# Mutating an antibody Fv against Pyrococcus abyssi QueD

The binder covers a surface of helices, strands and loops on QueD, a putative 6-carboxy-5,6,7,8-tetrahydropterin synthase from Pyrococcus abyssi. This surface mixes many charged side chains with aromatic and aliphatic ones. All structures and binding outcomes here are computational estimates, and none has been measured.

Target: MKRVVSIKRRIYWTKEFDSSHFLELEYESKCRRLHGHTYRVEVEIEGEPNEHGMIFDFNHLSELIKTLDHKVIVSEKWVRYEEGYVLIEKNDKLLKLPRSEVVVIDKPNVTAEYIAEWISERILENAGENVREIRVRVWEDPRSYAEITLTLKPQGS

Starting Fv: VH: QVQLVESGGGVVQPGRSLRLSCTASGFTFSDYRMHWVRQAPAKGLEWVATISYDGSNKQYADSVKGRFTFSRDNSQDTLYLQLNSLRPEDTAVYYCAKVYYSGEWYFDYWGQGTMVTVSS VL: AIRMTQSPSSFSASTGDRVTITCRASQGISSYVAWYQQKSGKAPKFLIYKASTLQSGVPSRFSGSGSGTDFTLTINSLQSEDFATYYCQQYYSYPLTFGQGTRVEIT

Modelled complex:
Amino acid sequence: MKRVVSIKRRIYWTKEFDSSHFLELEYESKCRRLHGHTYRVEVEIEGEPNEHGMIFDFNHLSELIKTLDHKVIVSEKWVRYEEGYVLIEKNDKLLKLPRSEVVVIDKPNVTAEYIAEWISERILENAGENVREIRVRVWEDPRSYAEITLTLKPQGS
Amino acid sequence: QVQLVESGGGVVQPGRSLRLSCTASGFTFSDYRMHWVRQAPAKGLEWVATISYDGSNKQYADSVKGRFTFSRDNSQDTLYLQLNSLRPEDTAVYYCAKVYYSGEWYFDYWGQGTMVTVSS
Amino acid sequence: AIRMTQSPSSFSASTGDRVTITCRASQGISSYVAWYQQKSGKAPKFLIYKASTLQSGVPSRFSGSGSGTDFTLTINSLQSEDFATYYCQQYYSYPLTFGQGTRVEIT
């Protein structure tokens, strides 16, 4: 490796999940209605191998995405809880769903941008000091995605 | 690297007030629902209150409802619990705690606790 | 509120013993149970969620089981660091409630 100046290492992972949502919008749009997507998530993580030779464990990504799959995703701002149920009130909707069928995210809306941000934050919570960058793309359909990139500060000075 | 540090505990007489604080670091504080849990001396754990990520949704245990007020300042990564009309049965170590996300109400990280003693 | 009743309240055990702690809910709570370990003078430590899923970094000698109303925490081969008080917690509905605790003591 005499002619190598530096080594940059990245991993890539992808999975699909099926979820329903709606958007809070102050203008008329079909997106205000409850509807579904087959989302695709792409994750890229840059860093160095840890003590096990991995930059990040792919099993954690699979487990994280399973929590979203076959669920209705809603904002915390729209919900109340009643013994084992989530009540969702927004856009002239009143839904009462078993808690196991709903994912409540700590975001003001359920756009692809906020879903990507939410996923990136869950990944960050499990990232070691060996991770330098986390990139998440969320595709709502085959043609469009939202992307969040987290650049992590080095430890120390 | 998640850290939660409580402060503001002390010894007070019944009927008095205290304000507890919890400072957070190592995570994006403004994205998380937070809780207070207390433990009376030599007794079990009791959930006290919860607050949504933006502070707009709050719930309290019946034992403290109307006396305690939970708030947060996301610009300073700090929680506050205002303890009014304190009673001897409020004597406890008070912990702030983080959940994994707002839909999962188990506490993956806890602070060290701050002691509140209410006695004559 | 949902009551969580742990048994036993305490018991003595030796290193290497299998320890089983039970927790009963006053109504069905599906699998919304977490378990915590607390050593004297310290904050609780998170062990298990969803009745049976171990948190990362928790030794494999710990296991949880149950659904509905009856739940168990098992320590398969007790180690010296496992002498502590254990709490179950339901997170099915507010108010969140804990069992009264089970103290595992040295014989």
């Amino acid at each position: 490796m005499k002619r190598v100046v530096s080594i940059k290492r990245r991993i890539y992972w992808t999975k699909e999940f099926d979820s329903s949502h709606f958007l809070e919008l102050e203008y008329e749009s079909k997106c205000r209605r409850l509807h579904g997507h087959t989302y695709r998530v792409e994750v890229e993580i840059e860093g160095e191998p840890n003590e096990h030779g991995m930059i990040f464990d792919f099993n954690h990504l699979s487990e994280l995405i399973k929590t979203l799959d076959h669920k209705v995703i809603v904002s915390e701002k729209w919900v109340r809880y009643e013994e084992g149920y989530v009540l969702i009130e927004k856009n002239d909707k009143l839904l009462k769903l078993p808690r196991s069928e709903v994912v409540v995210i700590d975001k003001p809306n359920v756009t692809a941008e906020y879903i990507a941000e939410w996923i990136s934050e869950r990944i960050l919570e499990n990232a070691g000091e060996n991770v330098r960058e986390i990139r998440v793309r969320v595709w709502e359909d085959p043609r469009s995605y939202a992307e969040i990139t987290l650049t992590l500060k080095p430890q120390g000075s | 690297q998640v850290q939660l540090v409580e402060s503001g505990g002390g010894v007070v007489q019944p009927g008095r007030s205290l304000r507890l604080s919890c400072t957070a670091s190592g995570f994006t504080f403004s994205d998380y629902r937070m809780h207070w849990v207390r433990q009376a001396p030599a007794k079990g754990l009791e959930w006290v209150a919860t607050i949504s990520y933006d502070g707009s949704n709050k719930q309290y245990a019946d034992s403290v409802k109307g006396r305690f007020t939970f708030s947060r300042d996301n610009s300073q990564d700090t929680l506050y619990l205002q303890l009014n009309s304190l009673r001897p049965e409020d004597t406890a170590v008070y912990y702030c705690a983080k959940v994994y996300y707002s839909g999962e109400w188990y506490f993956d990280y806890w602070g060290q606790g701050t002691m509140v003693t209410v006695s004559s | 509120a949902i009551r969580m009743t742990q048994s036993p309240s305490s018991f003595s055990a030796s290193t290497g013993d299998r320890v089983t702690i039970t927790c009963r809910a006053s109504q069905g709570i599906s699998s919304y149970v977490a378990w915590y370990q607390q050593k004297s003078g310290k904050a609780p430590k998170f062990l298990i969620y969803k009745a049976s899923t171990l948190q990362s970094g928790v030794p494999s000698r710990f296991s949880g089981s149950g659904s509905g109303t009856d739940f168990t925490l098992t320590i398969n081969s007790l180690q010296s660091e496992d002498f502590a008080t254990y709490y179950c917690q339901q997170y099915y509905s507010y108010p969140l409630t804990f069992g009264q605790g089970t103290r595992v003591e040295i014989t």

Binder residues are labelled VH or VL, and the others belong to the target. Numbering runs sequentially along each chain and follows no antibody scheme. Each step is compared with the baseline, the best design up to that point.

## 1. VH S102Y/E104Y

The VH S102Y/E104Y variant is predicted to bind far worse. In the baseline, VH Ser102 in CDR-H3 lies against Glu76 and hydrogen-bonds to Asp106 and the Val104 backbone, while VH Glu104 only grazes Arg99. The variant cannot be placed reliably on the target. Bulky rings may crowd this loop, but the mutations cannot be judged separately, and both are dropped.

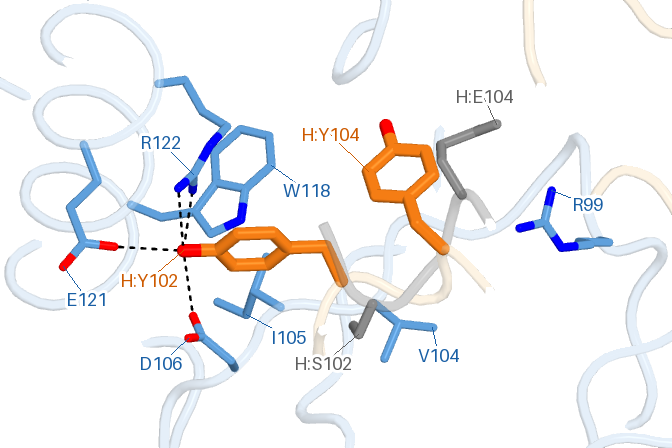
VH S102Y/E104Y, with old side chains in gray, new ones in orange, and target residues including Arg99, Val104 and Asp106 in blue. Throughout, dashed lines are the polar contacts of just the one model drawn; only those that persist from model to model count as bonds in the text.

## 2. VH D31S/T50Y

Adding VH D31S/T50Y is expected to make binding much tighter. VH Asp31 in CDR-H1 forms a salt bridge with Lys107 but sits close to the like charge of Glu121. Serine hydrogen-bonds to both, plausibly relieving repulsion while keeping a polar link.

In CDR-H2, VH Tyr50 just reaches Tyr81, whereas threonine has no stable contact. VH Tyr101 also gains packing against Val104. This step alone cannot divide the credit, and both mutations enter the baseline.

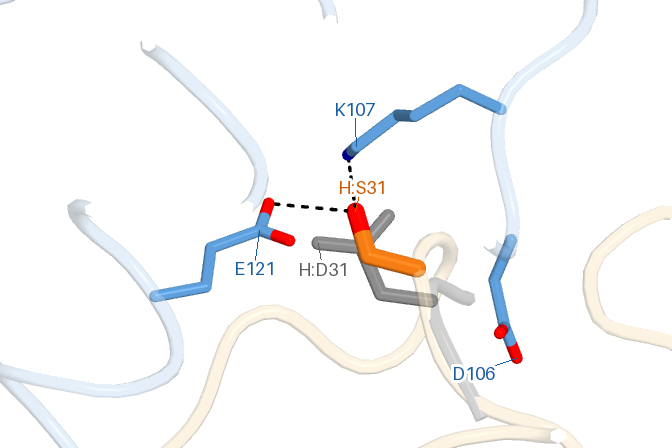
VH D31S beside target Asp106, Lys107 and Glu121.

## 3. VH Y50T/W105S

For predicted binding, VH Y50T/W105S is strongly detrimental. VH Tyr50 has only a marginal contact to lose, but VH Trp105 in CDR-H3 rests against Tyr81 and Arg99. An indole offers a broad face to aromatic and guanidinium groups, which serine cannot do. That loss may explain why the variant has no dependable modelled pose. The baseline stands.

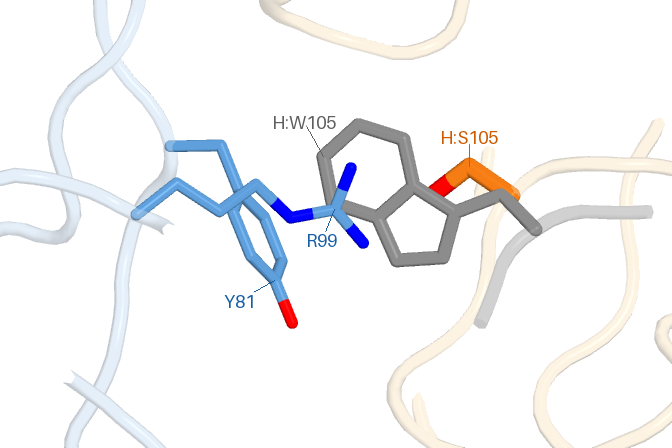
VH W105S beside target Tyr81 and Arg99.

## 4. VH Y53V/W105M

VH Y53V/W105M is a large loss for computed binding. In the baseline, VH Tyr53 in CDR-H2 lies across Glu76, Lys77, Asp106 and Lys107, and VH Trp105 covers Tyr81 and Arg99. With valine and methionine, no convincing arrangement of the complex emerges. Hydrophobicity alone seems unable to replace a ring at one or both sites. Neither mutation is kept.

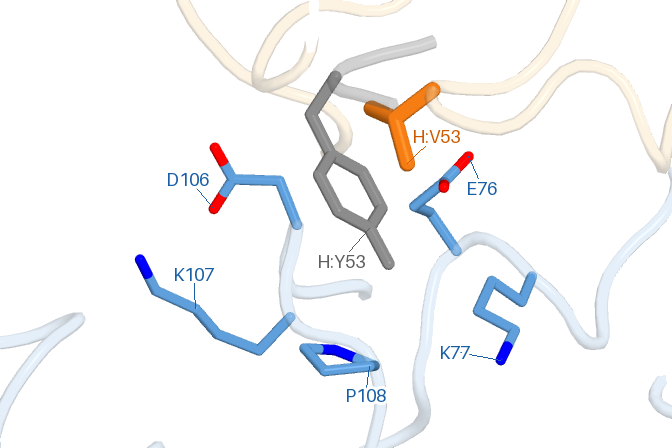
VH Y53V among target Glu76, Lys77, Asp106, Lys107 and Pro108.

## 5. VH Y50T/Y106F

The VH Y50T/Y106F variant is predicted to bind slightly better. VH position 50 gives up its faint contact with Tyr81, and VH position 106 in CDR-H3 makes no steady contact with either ring. The benefit may be indirect: VH Asp54 gains a salt bridge with Lys77 and VH Tyr100 meets Glu125, although VH Tyr32 loses its packing with Glu125 and VH Tyr101 with Val104.

Both mutations are carried forward. Since VH Tyr50 appears dispensable, VH D31S probably accounts for the gain in step 2, and VH W105S for the loss in step 3.

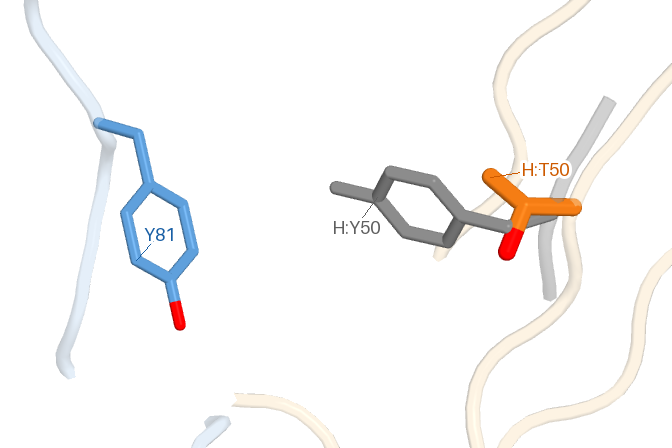
VH Y50T near target Tyr81.

## 6. VH E104T/F106Y

Introducing VH E104T/F106Y is expected to weaken binding slightly. Threonine loses the glancing contact of VH Glu104 with Arg99, and VH position 106 remains without a target partner. VL Tyr92 also loses a hydrogen bond to the Gly84 backbone. Reduced attraction to the arginine is a possible cause, though it is not isolated here. The baseline is unchanged.

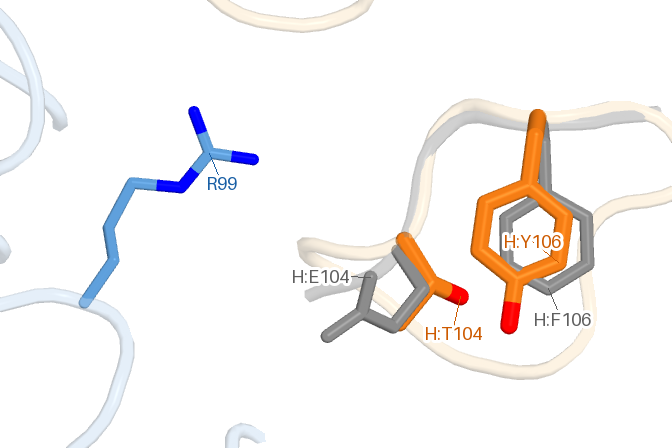
VH E104T/F106Y with target Arg99.

## 7. VH F27Y

For modelled binding, VH F27Y is essentially neutral. The added hydroxyl brings this CDR-H1 residue just within reach of Leu124. Elsewhere, the VH Gln1 backbone gains a hydrogen bond to Gln155, and VH Tyr101 loses packing against Val103. These shifts bring no clear advantage, so phenylalanine stays.

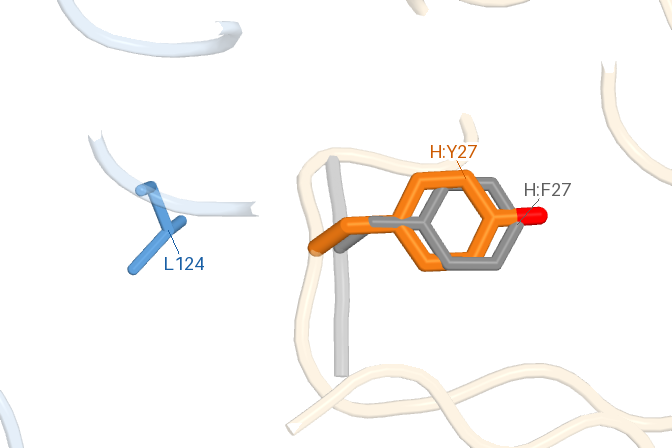
VH F27Y near target Leu124.

## 8. VH T50V/F106Y

VH T50V/F106Y is binding-neutral in the prediction. Neither position engages the target steadily before or after. VH Tyr32 and VH Ser102 gain packing with Glu125 and Val104, respectively, while VL Tyr92 again loses its bond to Gly84. The pair is not adopted, but tolerance of VH F106Y here points tentatively to VH E104T as the cost in step 6.

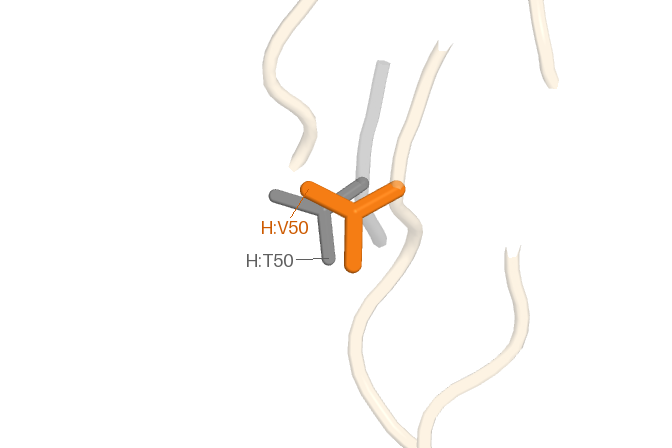
VH T50V, with no target residue close enough to be drawn.

## 9. VH N57K/Y100W/G103N

The VH N57K/Y100W/G103N variant is predicted to bind better. VH Asn57 in CDR-H2 has no lasting contact, whereas the longer, positive lysine lies along Glu76, forms a salt bridge with it, and hydrogen-bonds to the backbones of Glu76 and Val79.

In CDR-H3, VH Trp100 keeps the backbone hydrogen bond to Arg122 but packs against Thr67 instead of Arg122 and Glu125. VH Asn103 likewise preserves the bond from the glycine backbone to Arg99. It adds packing against Tyr81 and Val104 and hydrogen bonds to the backbones of Val102 and Val104. An amide can both donate and accept such bonds, which suits exposed strand backbone.

Any of the three mutations may contribute, and all enter the baseline.

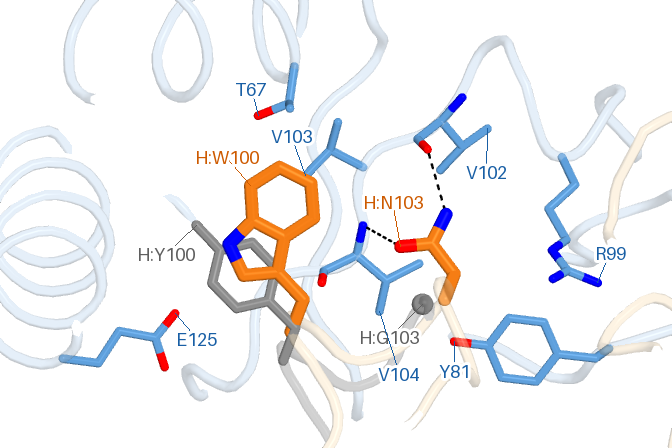
VH Y100W/G103N with target residues including Thr67, Tyr81, Arg99, Val102 and Val104.

## 10. VH G55A

Adding VH G55A should leave predicted binding about the same. Neither glycine nor alanine at this CDR-H2 position holds a target contact, so the methyl group appears to have nothing to cover. A new hydrogen bond from VH Gln1 to Glu129 brings no evident benefit, and glycine is retained.

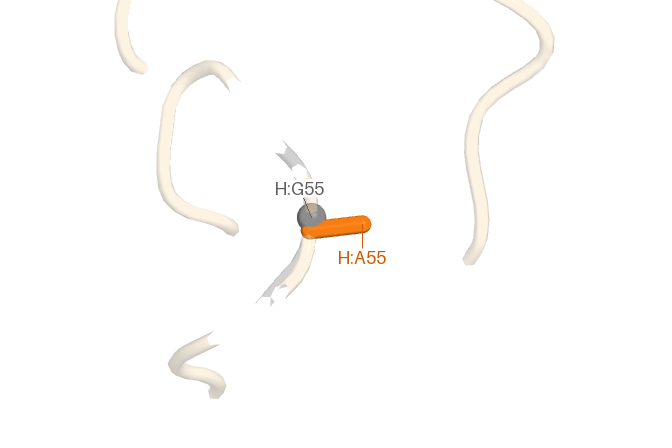
VH G55A, with no target residue near enough to show.

## 11. VH F106Y/VL S31D

For computed binding, VH F106Y/VL S31D is neutral. Both positions, the latter in CDR-L1, lack steady target contacts in either form. VH Lys57 gains packing with Lys77, and VH Trp100 with Leu64 and Trp118. Meanwhile, VH Val2 and VH Tyr32 lose packing with Glu125, and VH Asn103 loses its bond to the Val104 backbone. These changes may offset one another, and the baseline remains.

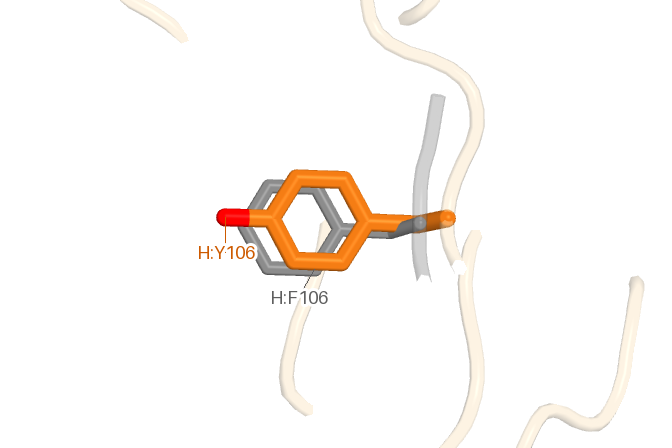
VH F106Y, with no target residue within drawing range.

## 12. VH T28V/VL Q27R

VH T28V/VL Q27R is predicted to be binding-neutral. Valine in CDR-H1 rests against Glu121 just as threonine does. In CDR-L1, arginine replaces the glutamine's hydrogen bond to Glu83 with a salt bridge, and VL Ser93 gains a hydrogen bond to the same residue. Contact with Thr67 passes from VH Trp100 to VH Tyr101. The variant largely trades one interaction for another and is not kept.

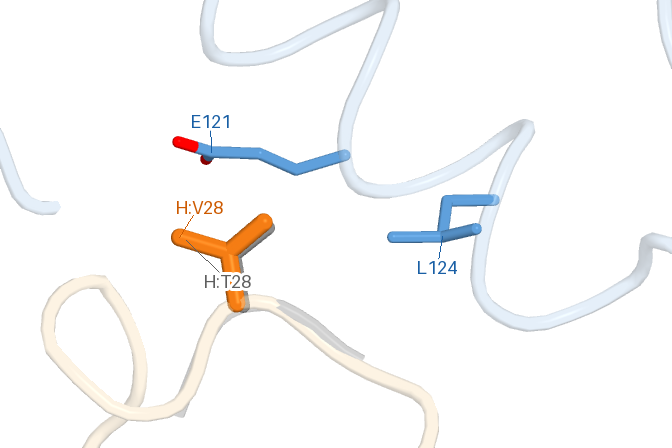
VH T28V beside target Glu121 and Leu124.

## 13. VL Q27K

The VL Q27K variant is modelled to bind about as well as the baseline. Lysine also turns the hydrogen bond with Glu83 into a salt bridge, perhaps worth little because water competes for both charges. Elsewhere, VH Gln1 and VH Tyr53 gain contacts while VH Val2 and VH Trp100 lose some. Glutamine stays.

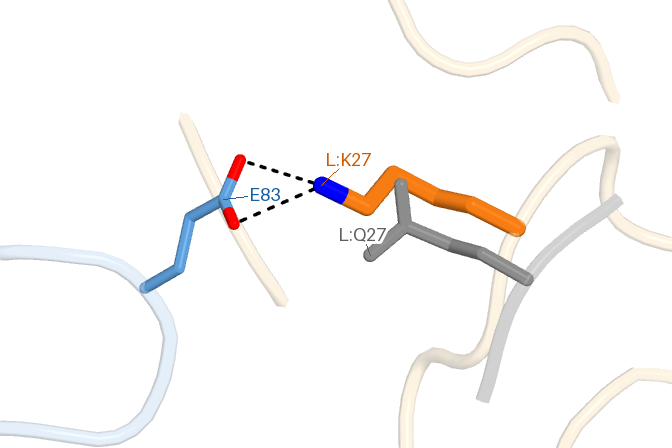
VL Q27K beside target Glu83.

## 14. VH Y109H

Introducing VH Y109H is expected to make little difference to binding. VH Tyr109, at the end of CDR-H3, only brushes Glu125 and Asn126, and histidine makes no steady contact. VH Gln1 and VH Arg33 gain interactions, while VH Val2, VH Tyr101 and VH Ser102 lose some. The tyrosine's contacts appear to matter little, and the baseline is retained.

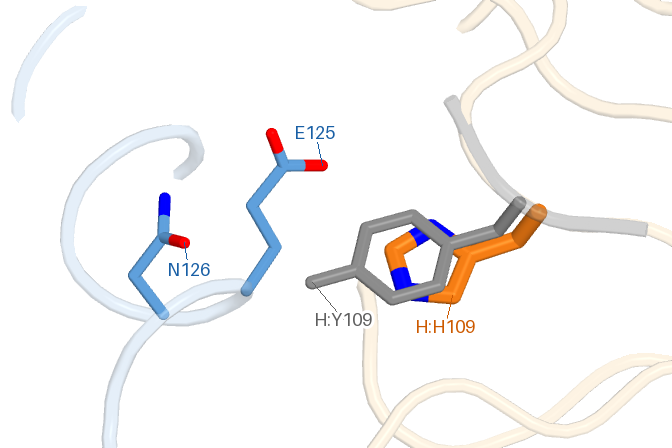
VH Y109H near target Glu125 and Asn126.

## The final design and what the target favors

The best design comes from step 9 and carries VH D31S/N57K/Y100W/G103N/Y106F. It is predicted to bind far better than the starting Fv, with a confidently modelled interface.

Final Fv: VH: QVQLVESGGGVVQPGRSLRLSCTASGFTFSSYRMHWVRQAPAKGLEWVATISYDGSKKQYADSVKGRFTFSRDNSQDTLYLQLNSLRPEDTAVYYCAKVWYSNEWFFDYWGQGTMVTVSS VL: AIRMTQSPSSFSASTGDRVTITCRASQGISSYVAWYQQKSGKAPKFLIYKASTLQSGVPSRFSGSGSGTDFTLTINSLQSEDFATYYCQQYYSYPLTFGQGTRVEIT

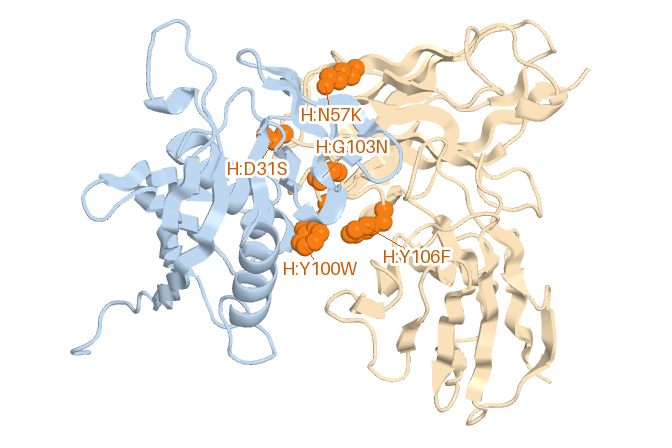
The final complex, with the target in pale blue, the binder in pale orange, and side chains that differ from the start as orange spheres.

The predictions favor polar side chains matched to local charge. A small, neutral hydrogen-bonding residue suits VH position 31, between Lys107 and Glu121. Positive residues suit the target's glutamates, with VH Arg33 and VH Lys57 at Glu76 and VH Lys98 at Glu125. A salt bridge from VL position 27 to Glu83, however, adds no clear benefit.

Aromatic residues supply much of the modelled packing: VH Tyr53 across Glu76, Asp106 and Lys107, VH Trp105 against Tyr81 and Arg99, and VH Tyr32 and VH Tyr101 along the helix running through Trp118 and Glu125. VL Tyr32, VL Tyr91 and VL Tyr92 also engage Arg99. Beside the Val104 strand, the favored combination is serine at VH position 102 and asparagine at VH position 103, although the latter is tested only together with VH Lys57 and VH Trp100.

The predictions argue against an acid next to Glu121, against paired tyrosines at VH positions 102 and 104, and against combinations that remove VH Trp105, with or without VH Tyr53. Mutations at positions that scarcely reach the target are expected to offer little.